The target is a YdhG-like domain-containing protein: MTEDLENFLESRVQQQFHDIVRAFVSQMALVAPEASFRMRGGTETYYSVPVFKMNRDVVAISPTKTCVTFSFTRGAHFDDPFDMLRGSGKHSRTVQVKTMENYPEEPFRHYIRQAIELDMN

The starting binder is a nanobody: QVQLVESGGALVQPGGSLRLSCAASGFTLSGNSMRWYRQAPGKEREWVAYISRSSDLKSYEDSVKGRFTISRDDARNTVYLQMNSLKPEDTAVYYCAKHNWSSSYPYTYSWGQGTQVTVSS

In silico complex, binder last:
């Protein structure tokens, strides 16, 4: 269950970003308990990324050297009162989180709920 | 109106312990993640700890990990910071904070007046 998450954190996520990833995974478990966690992509020589799935993939977690990027598959269709969603793709939008200080728990709850609603319709 | 009132600061010896309290009013604590900050003389405020709405996740600045514990009592609308193994470098005014998410960057915080913690021999 959490072994894939722990391997992901240890191998691909800089220490300062671990709590950001853990916070999001915890939040998904509370707000969207029906979403399944899985690792998407990856081979022996390429890393995979965590994805939460319902009928389809709804959000992916992509660490970088400077932040953690959360990619909402249908984020272009969210109501965004926080003006936090970024990107120019037809459907997806991203949120970048750089510090645990500014982890946007309350906005993420709003976005996760919309991701669920859109996936169910 | 959001109000936060910190208390429990004191003068203590190195190695000592204190428990800080933050009484919240003007909002329901249970709907919010909460944070502690501190500000040492001549320095900018720095983040110390985070607690999620559910208390399922707590996160700490590296220098206080293992020594400080954030907690909450939603029935009393109160956040706590248990500080153990105190060091002179922990000397600061301590603030609890509620993040105010908005459609405009930079996002703001609601703060109390703070409580002074002094660690000296």
């Amino acid at each position: 269950m959490t072994e894939d998450l722990e391997n992901f954190l240890e191998s691909r996520v800089q220490q300062q970003f671990h709590d950001i990833v853990r916070a999001f995974v915890s939040q998904m478990a509370l707000v969207a308990p029906e979403a399944s966690f899985r690792m998407r992509g990856g081979t022996e020589t390429y890393y995979s990324v965590p994805v939460f799935k319902m009928n389809r993939d709804v959000v992916a977690i992509s660490p970088t050297k400077t932040c953690v990027t959360f990619s909402f598959t249908r984020g272009a269709h969210f109501d965004d009162p926080f003006d936090m969603l970024r990107g120019s793709g037809k459907h997806s939008r991203t949120v970048q989180v750089k510090t645990m200080e500014n982890y946007p728990e309350e906005p993420f709850r709003h976005y996760i709920r919309q991701a669920i609603e859109l996936d169910m319709n | 109106q959001v109000q936060l009132v910190e208390s429990g600061g004191a003068l203590v010896q190195p190695g000592g312990s204190l428990r800080l309290s933050c009484a919240a009013s003007g909002f329901t604590l249970s709907g919010n993640s909460m944070r502690w900050y501190r500000q040492a003389p001549g320095k900018e405020r720095e983040w110390v700890a985070y607690i999620s709405r559910s208390s399922d996740l707590k996160s700490y600045e590296d220098s206080v990990k293992g020594r400080f514990t954030i907690s909450r009592d939603d029935a009393r609308n109160t956040v706590y910071l248990q500080m153990n193994s105190l060091k002179p470098e922990d000397t600061a005014v301590y603030y609890c904070a509620k993040h105010n998410w908005s459609s405009s960057y930079p996002y703001t915080y609601s703060w109390g007046q703070g409580t002074q913690v002094t660690v000296s021999s």

The site centers on target residues Met100 to Arg109, a loop running into a helix, where Glu101, Glu105 and Glu106 sit among nonpolar side chains. Beside it lie the target's Pro81 to Met84 loop and a helix bearing Asp19, Arg22 and Ser26. Numbering is sequential along each chain and follows no antibody scheme.

Nothing here is measured in the lab: the structures and the effect of every substitution are computed. Each candidate is built on, and compared with, the best design so far, called the template.

## Candidate 1: Y107F

Predicted binding with Y107F worsens sharply. In the binder's CDR3, Tyr107 hydrogen-bonds to the backbone of target Phe82 and rests against target Met84. Phenylalanine keeps the ring but lacks the hydroxyl, so that bond may matter in this template, though the variant yields no reliable structure to check.

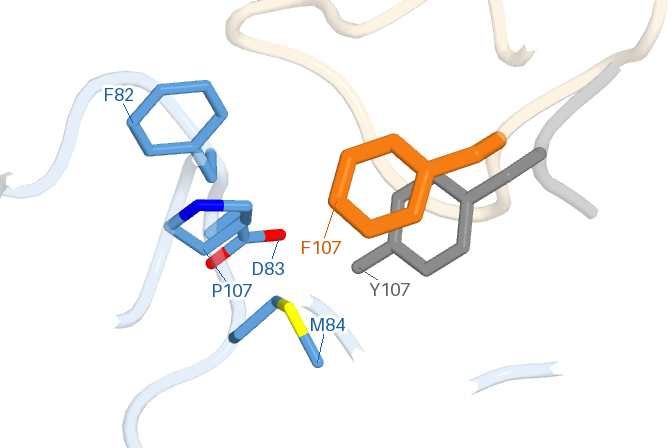
Y107F is shown near target Phe82, Asp83 and Met84, with the old side chain gray, the new one orange and target residues blue. Throughout, dashed lines are the polar contacts of just the one model drawn; the text counts only contacts that most of the models share.

## Candidate 2: W101P

For the W101P variant, we'd expect much weaker binding than the template's. The binder's Trp101, in CDR3, lies against target Phe82, Met84, Tyr103, Pro104, Glu106 and Pro107, and hydrogen-bonds to that glutamate. The proline complex cannot be modelled with confidence, but so small a ring presumably leaves this largely nonpolar patch uncovered.

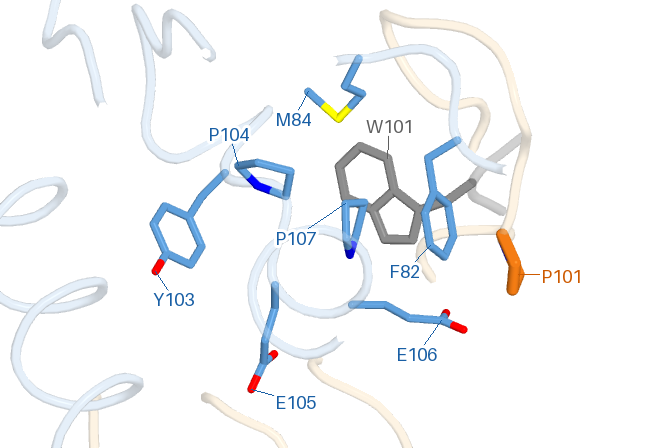
W101P is shown among target Phe82, Met84, Pro104 and Glu106.

## Candidate 3: R35K

Relative to the template, R35K is predicted to strongly disfavor complex formation. Arg35, in the binder's CDR1, hydrogen-bonds to the backbone of target Glu101 and Tyr103. Lysine preserves the charge, which suggests that the reach and geometry of the guanidinium group are what count. Its own placement is uncertain.

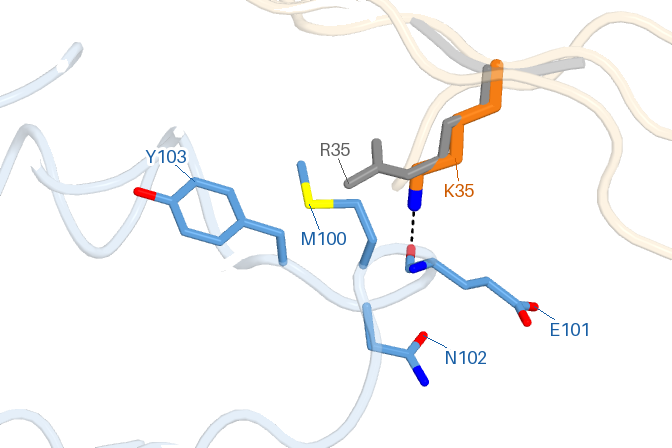
R35K is shown beside target Met100 through Tyr103.

## Candidate 4: N32Y

Modelled binding improves with N32Y. In CDR1, the binder's Asn32 only grazes target Glu106, whereas tyrosine settles against it, probably burying more of the glutamate's aliphatic stem. The template now carries N32Y.

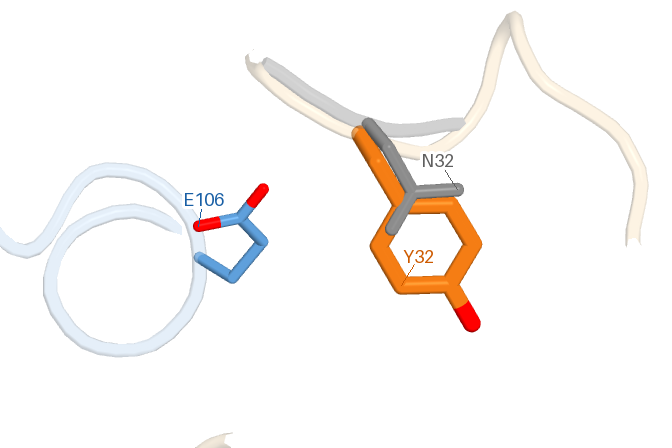
N32Y is shown next to target Glu106.

## Candidate 5: K58H

We'd expect the K58H variant to bind more weakly than the template. The binder's Lys58, in CDR2, just brushes target Asp19, and histidine makes no consistent contact. Losing an attraction between opposite charges could contribute, but so marginal a contact explains little.

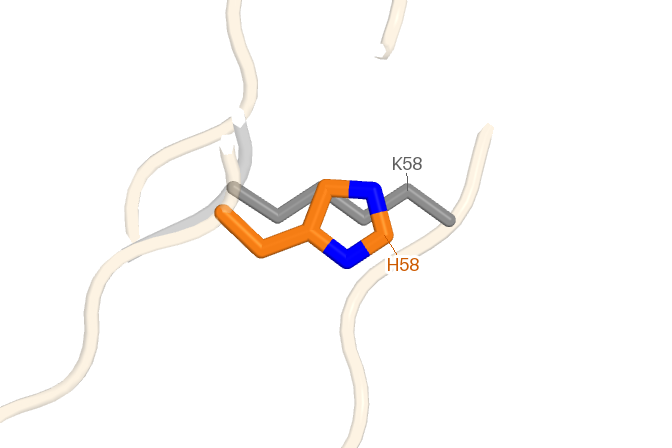
K58H is shown with no target residue close enough to draw.

## Candidate 6: W101Y

In the prediction, W101Y heavily disfavors the complex relative to the template. Tyrosine still meets target Phe82, Pro104, Glu106 and Pro107, but loses the contact with target Met84 and the hydrogen bond to Glu106. Aromaticity alone seems insufficient without the indole's breadth and its NH donor.

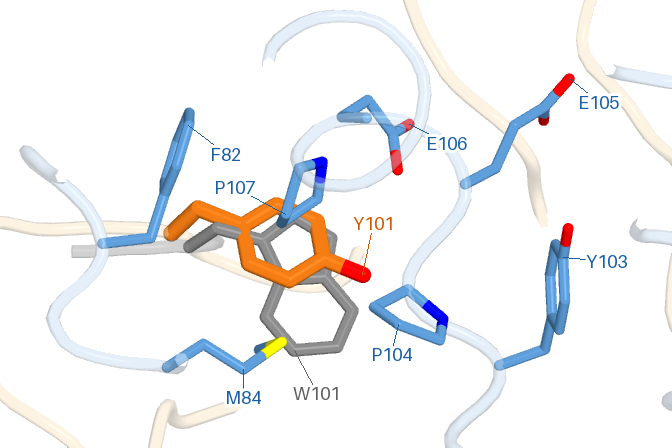
W101Y is shown with target Phe82, Met84, Glu106 and Pro107.

## Candidate 7: W101V

Computed binding with W101V falls steeply. No dependable arrangement of the complex emerges. Valine is hydrophobic, but probably too short to span the target from Phe82 to Pro107, and its side chain cannot hydrogen-bond to target Glu106.

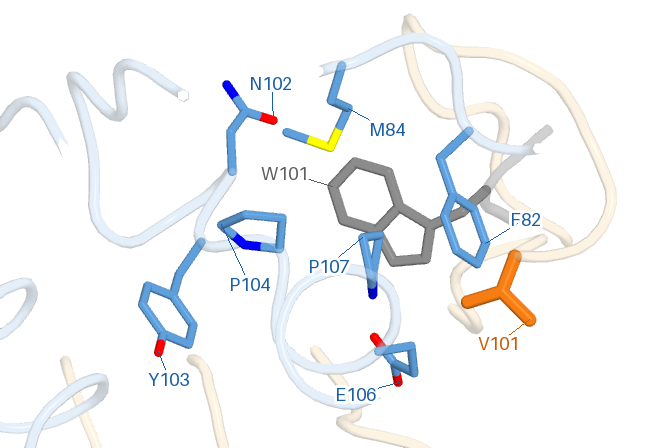
W101V is shown facing target Phe82, Met84, Pro104 and Pro107.

## Candidate 8: W101S

For W101S, we'd expect binding far below the template's. The modelled complex is too uncertain to read contacts from. Serine can donate a hydrogen bond, but offers almost none of the nonpolar surface that tryptophan lays against target Phe82 and Met84.

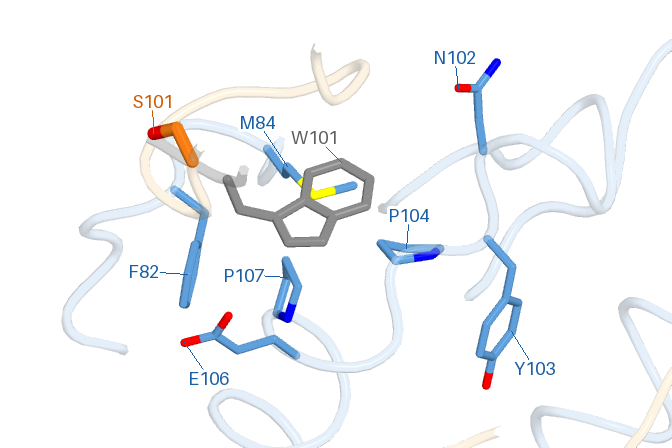
W101S is shown near target Phe82, Met84, Tyr103 and Glu106.

## Candidate 9: Y32R

Compared with the template, Y32R is predicted to make complex formation much less favorable. Arginine might look a natural partner for target Glu106, yet it hardly reaches the residue that tyrosine rests on. The binder's Leu57 also loses contact with target Met100. Packing appears to be worth more here than complementary charge, and Tyr32 stays.

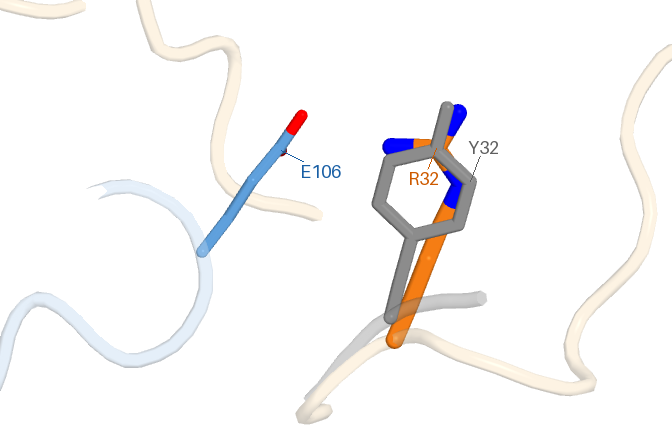
Y32R is shown beside target Glu106.

## Candidate 10: R53A

Predicted binding with R53A improves. In CDR2, the binder's Arg53 leans on target Glu105 and Arg109, bringing positive charges close together. Alanine gives up that packing but keeps the hydrogen bond from its backbone to target Glu105. Relief of the repulsion plausibly outweighs the losses, which include a bond between binder Asp56 and target Ser26. R53A joins N32Y in the template.

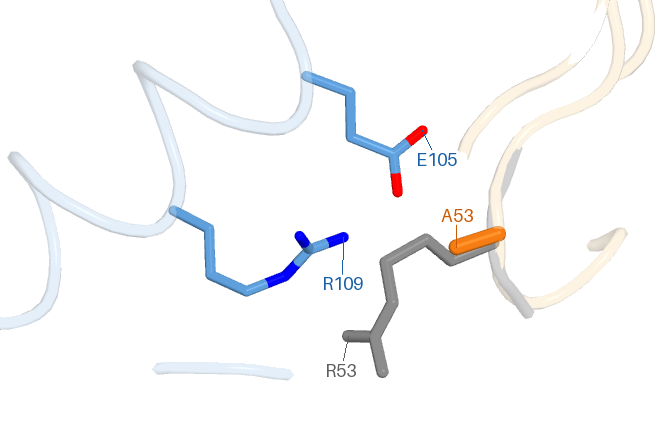
R53A is shown with target Glu105 and Arg109.

## Candidate 11: S103F

For the S103F variant, we'd expect binding on par with the template's. The binder's Ser103, in CDR3, shares a main-chain hydrogen bond with target Pro81, while phenylalanine lies against that proline instead. The exchange appears roughly even, and the template keeps serine.

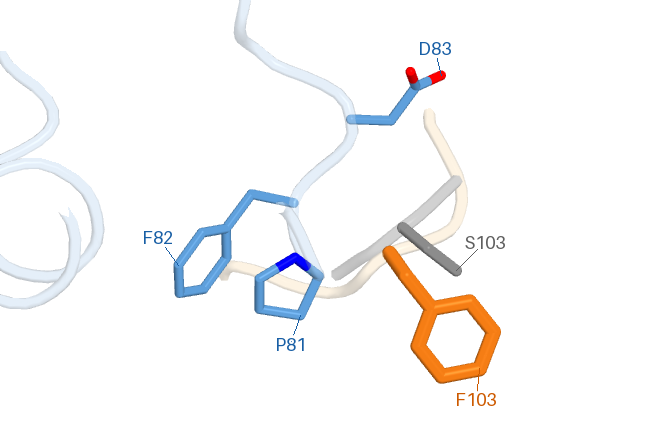
S103F is shown alongside target Pro81, Phe82 and Asp83.

## Candidate 12: Y107P

Relative to the template, Y107P seems to leave modelled complex formation unaffected. Proline gives up tyrosine's contacts with target Phe82 and Met84 and only skims target Asn102. However, binder His99 now meets target Asn102, and binder Tyr105 covers target Met84, so neighboring residues may compensate. The substitution is not carried forward.

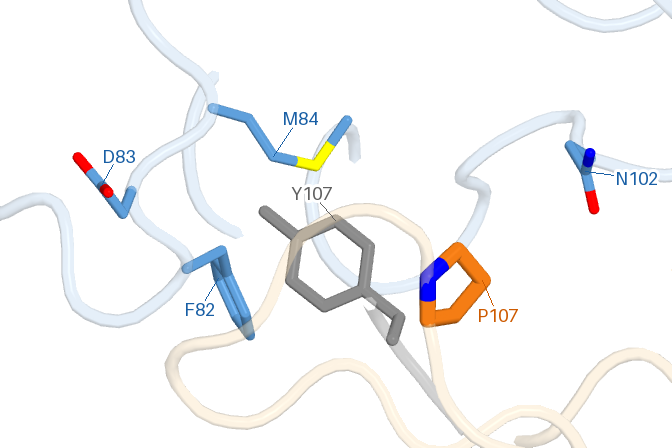
Y107P is shown near target Phe82, Met84 and Asn102.

## Candidate 13: Y50L

Binding with Y50L is predicted to worsen greatly. The binder's Tyr50, in CDR2, sits against target Met100 and Tyr103 and hydrogen-bonds to target Glu105. Leucine makes only glancing contact with target Met100 and Glu101. The losses spread: binder Tyr32 leaves target Glu106, binder Leu57 leaves target Arg22, and binder Ser59 loses its bond to target Asp19. Tyrosine may therefore help seat the surrounding interface.

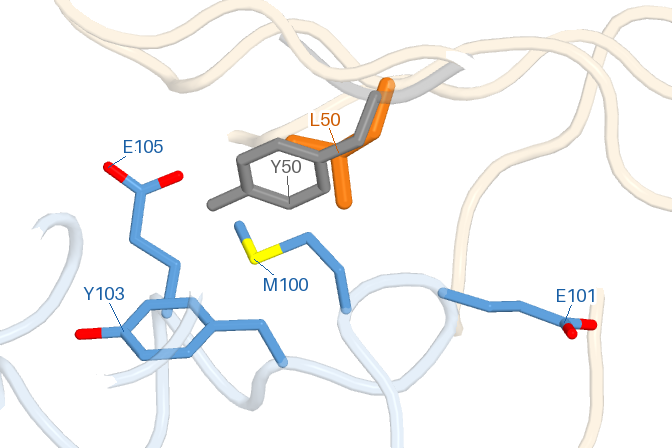
Y50L is shown among target Met100, Glu101, Tyr103 and Glu105.

## Candidate 14: Y107F

With Y107F on the current template, we'd expect about the same binding. Phenylalanine stays against target Met84 but loses both the packing and the hydrogen bond with target Phe82. The same substitution is very costly in candidate 1, so N32Y and R53A together may make the interface less dependent on this hydroxyl. The template retains Tyr107.

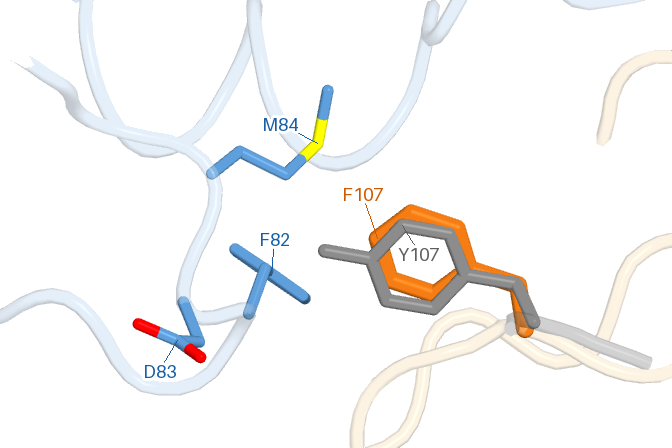
Y107F is shown beside target Phe82, Asp83 and Met84.

## Candidate 15: D56S

Against the template, D56S is predicted to make little difference to complex formation. The binder's Asp56, in CDR2, lightly touches target Ser26 and Leu30, whereas serine hydrogen-bonds to that Ser26. Such a bond may gain little over bonding to water, and Asp56 stays.

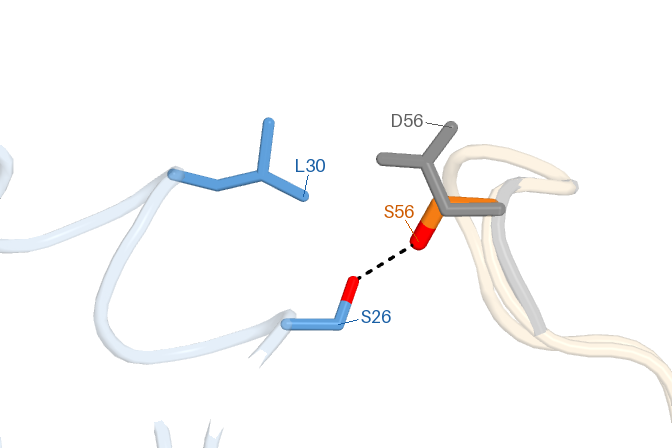
D56S is shown with target Ser26 and Leu30.

## Candidate 16: W101I

Computed binding worsens with W101I. Of tryptophan's partners, isoleucine keeps only target Phe82. Binder Tyr107 shifts from target Phe82 to Pro104, and binder Tyr109 gains a hydrogen bond to the backbone of target Glu101, apparently without making up the loss. The penalty is smaller than for the other replacements here, but the template differs too, so isoleucine need not be the better substitute.

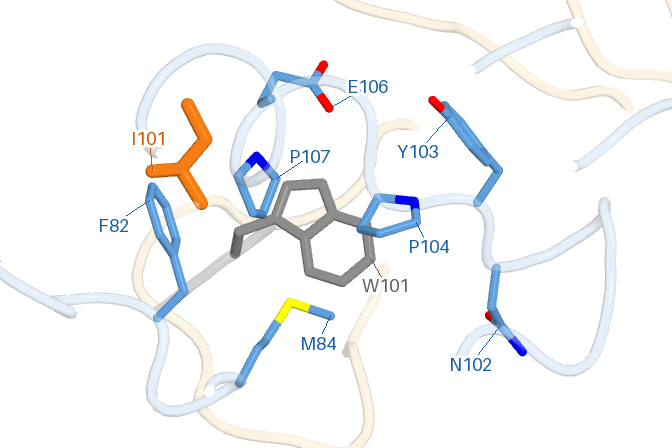
W101I is shown facing target Phe82, Met84, Pro104 and Glu106.

## The resulting design

The best design carries N32Y and R53A, has a confidently modelled interface, and is predicted to bind far better than the start: QVQLVESGGALVQPGGSLRLSCAASGFTLSGYSMRWYRQAPGKEREWVAYISASSDLKSYEDSVKGRFTISRDDARNTVYLQMNSLKPEDTAVYYCAKHNWSSSYPYTYSWGQGTQVTVSS

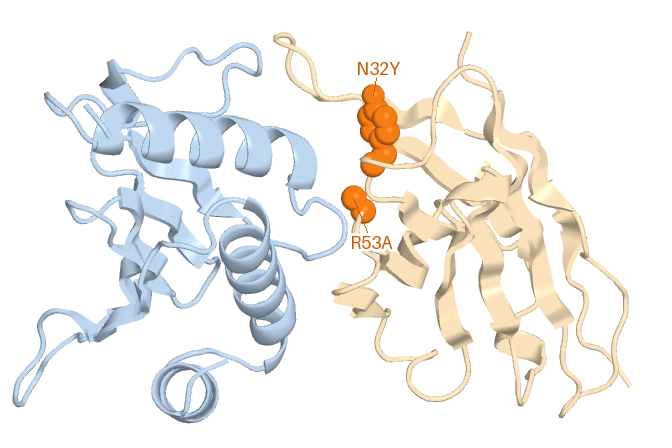
The whole complex is shown with the target pale blue, the binder pale orange and side chains that differ from the start as orange spheres.

The predictions favor a binder built around Trp101, Tyr50 and Arg35. Position 101 wants a broad indole that covers the patch around target Phe82 and Met84 while bonding to target Glu106. Position 50 wants a ring against target Met100 and Tyr103 with a hydroxyl for target Glu105, and position 35 wants a guanidinium for the target's backbone. Even the conservative W101Y and R35K are costly.

Around that core, the predictions favor tyrosine at binder position 32 and a small, neutral residue at 53. Arginine is best avoided at both, despite the nearby target glutamates: it packs poorly at 32 and sits close to target Arg109 at 53. Lysine is preferred to histidine at binder position 58. Binder positions 56, 103 and 107 accept the substitutions tried once Tyr32 and Ala53 are present, but without that pair, Tyr107 is best kept.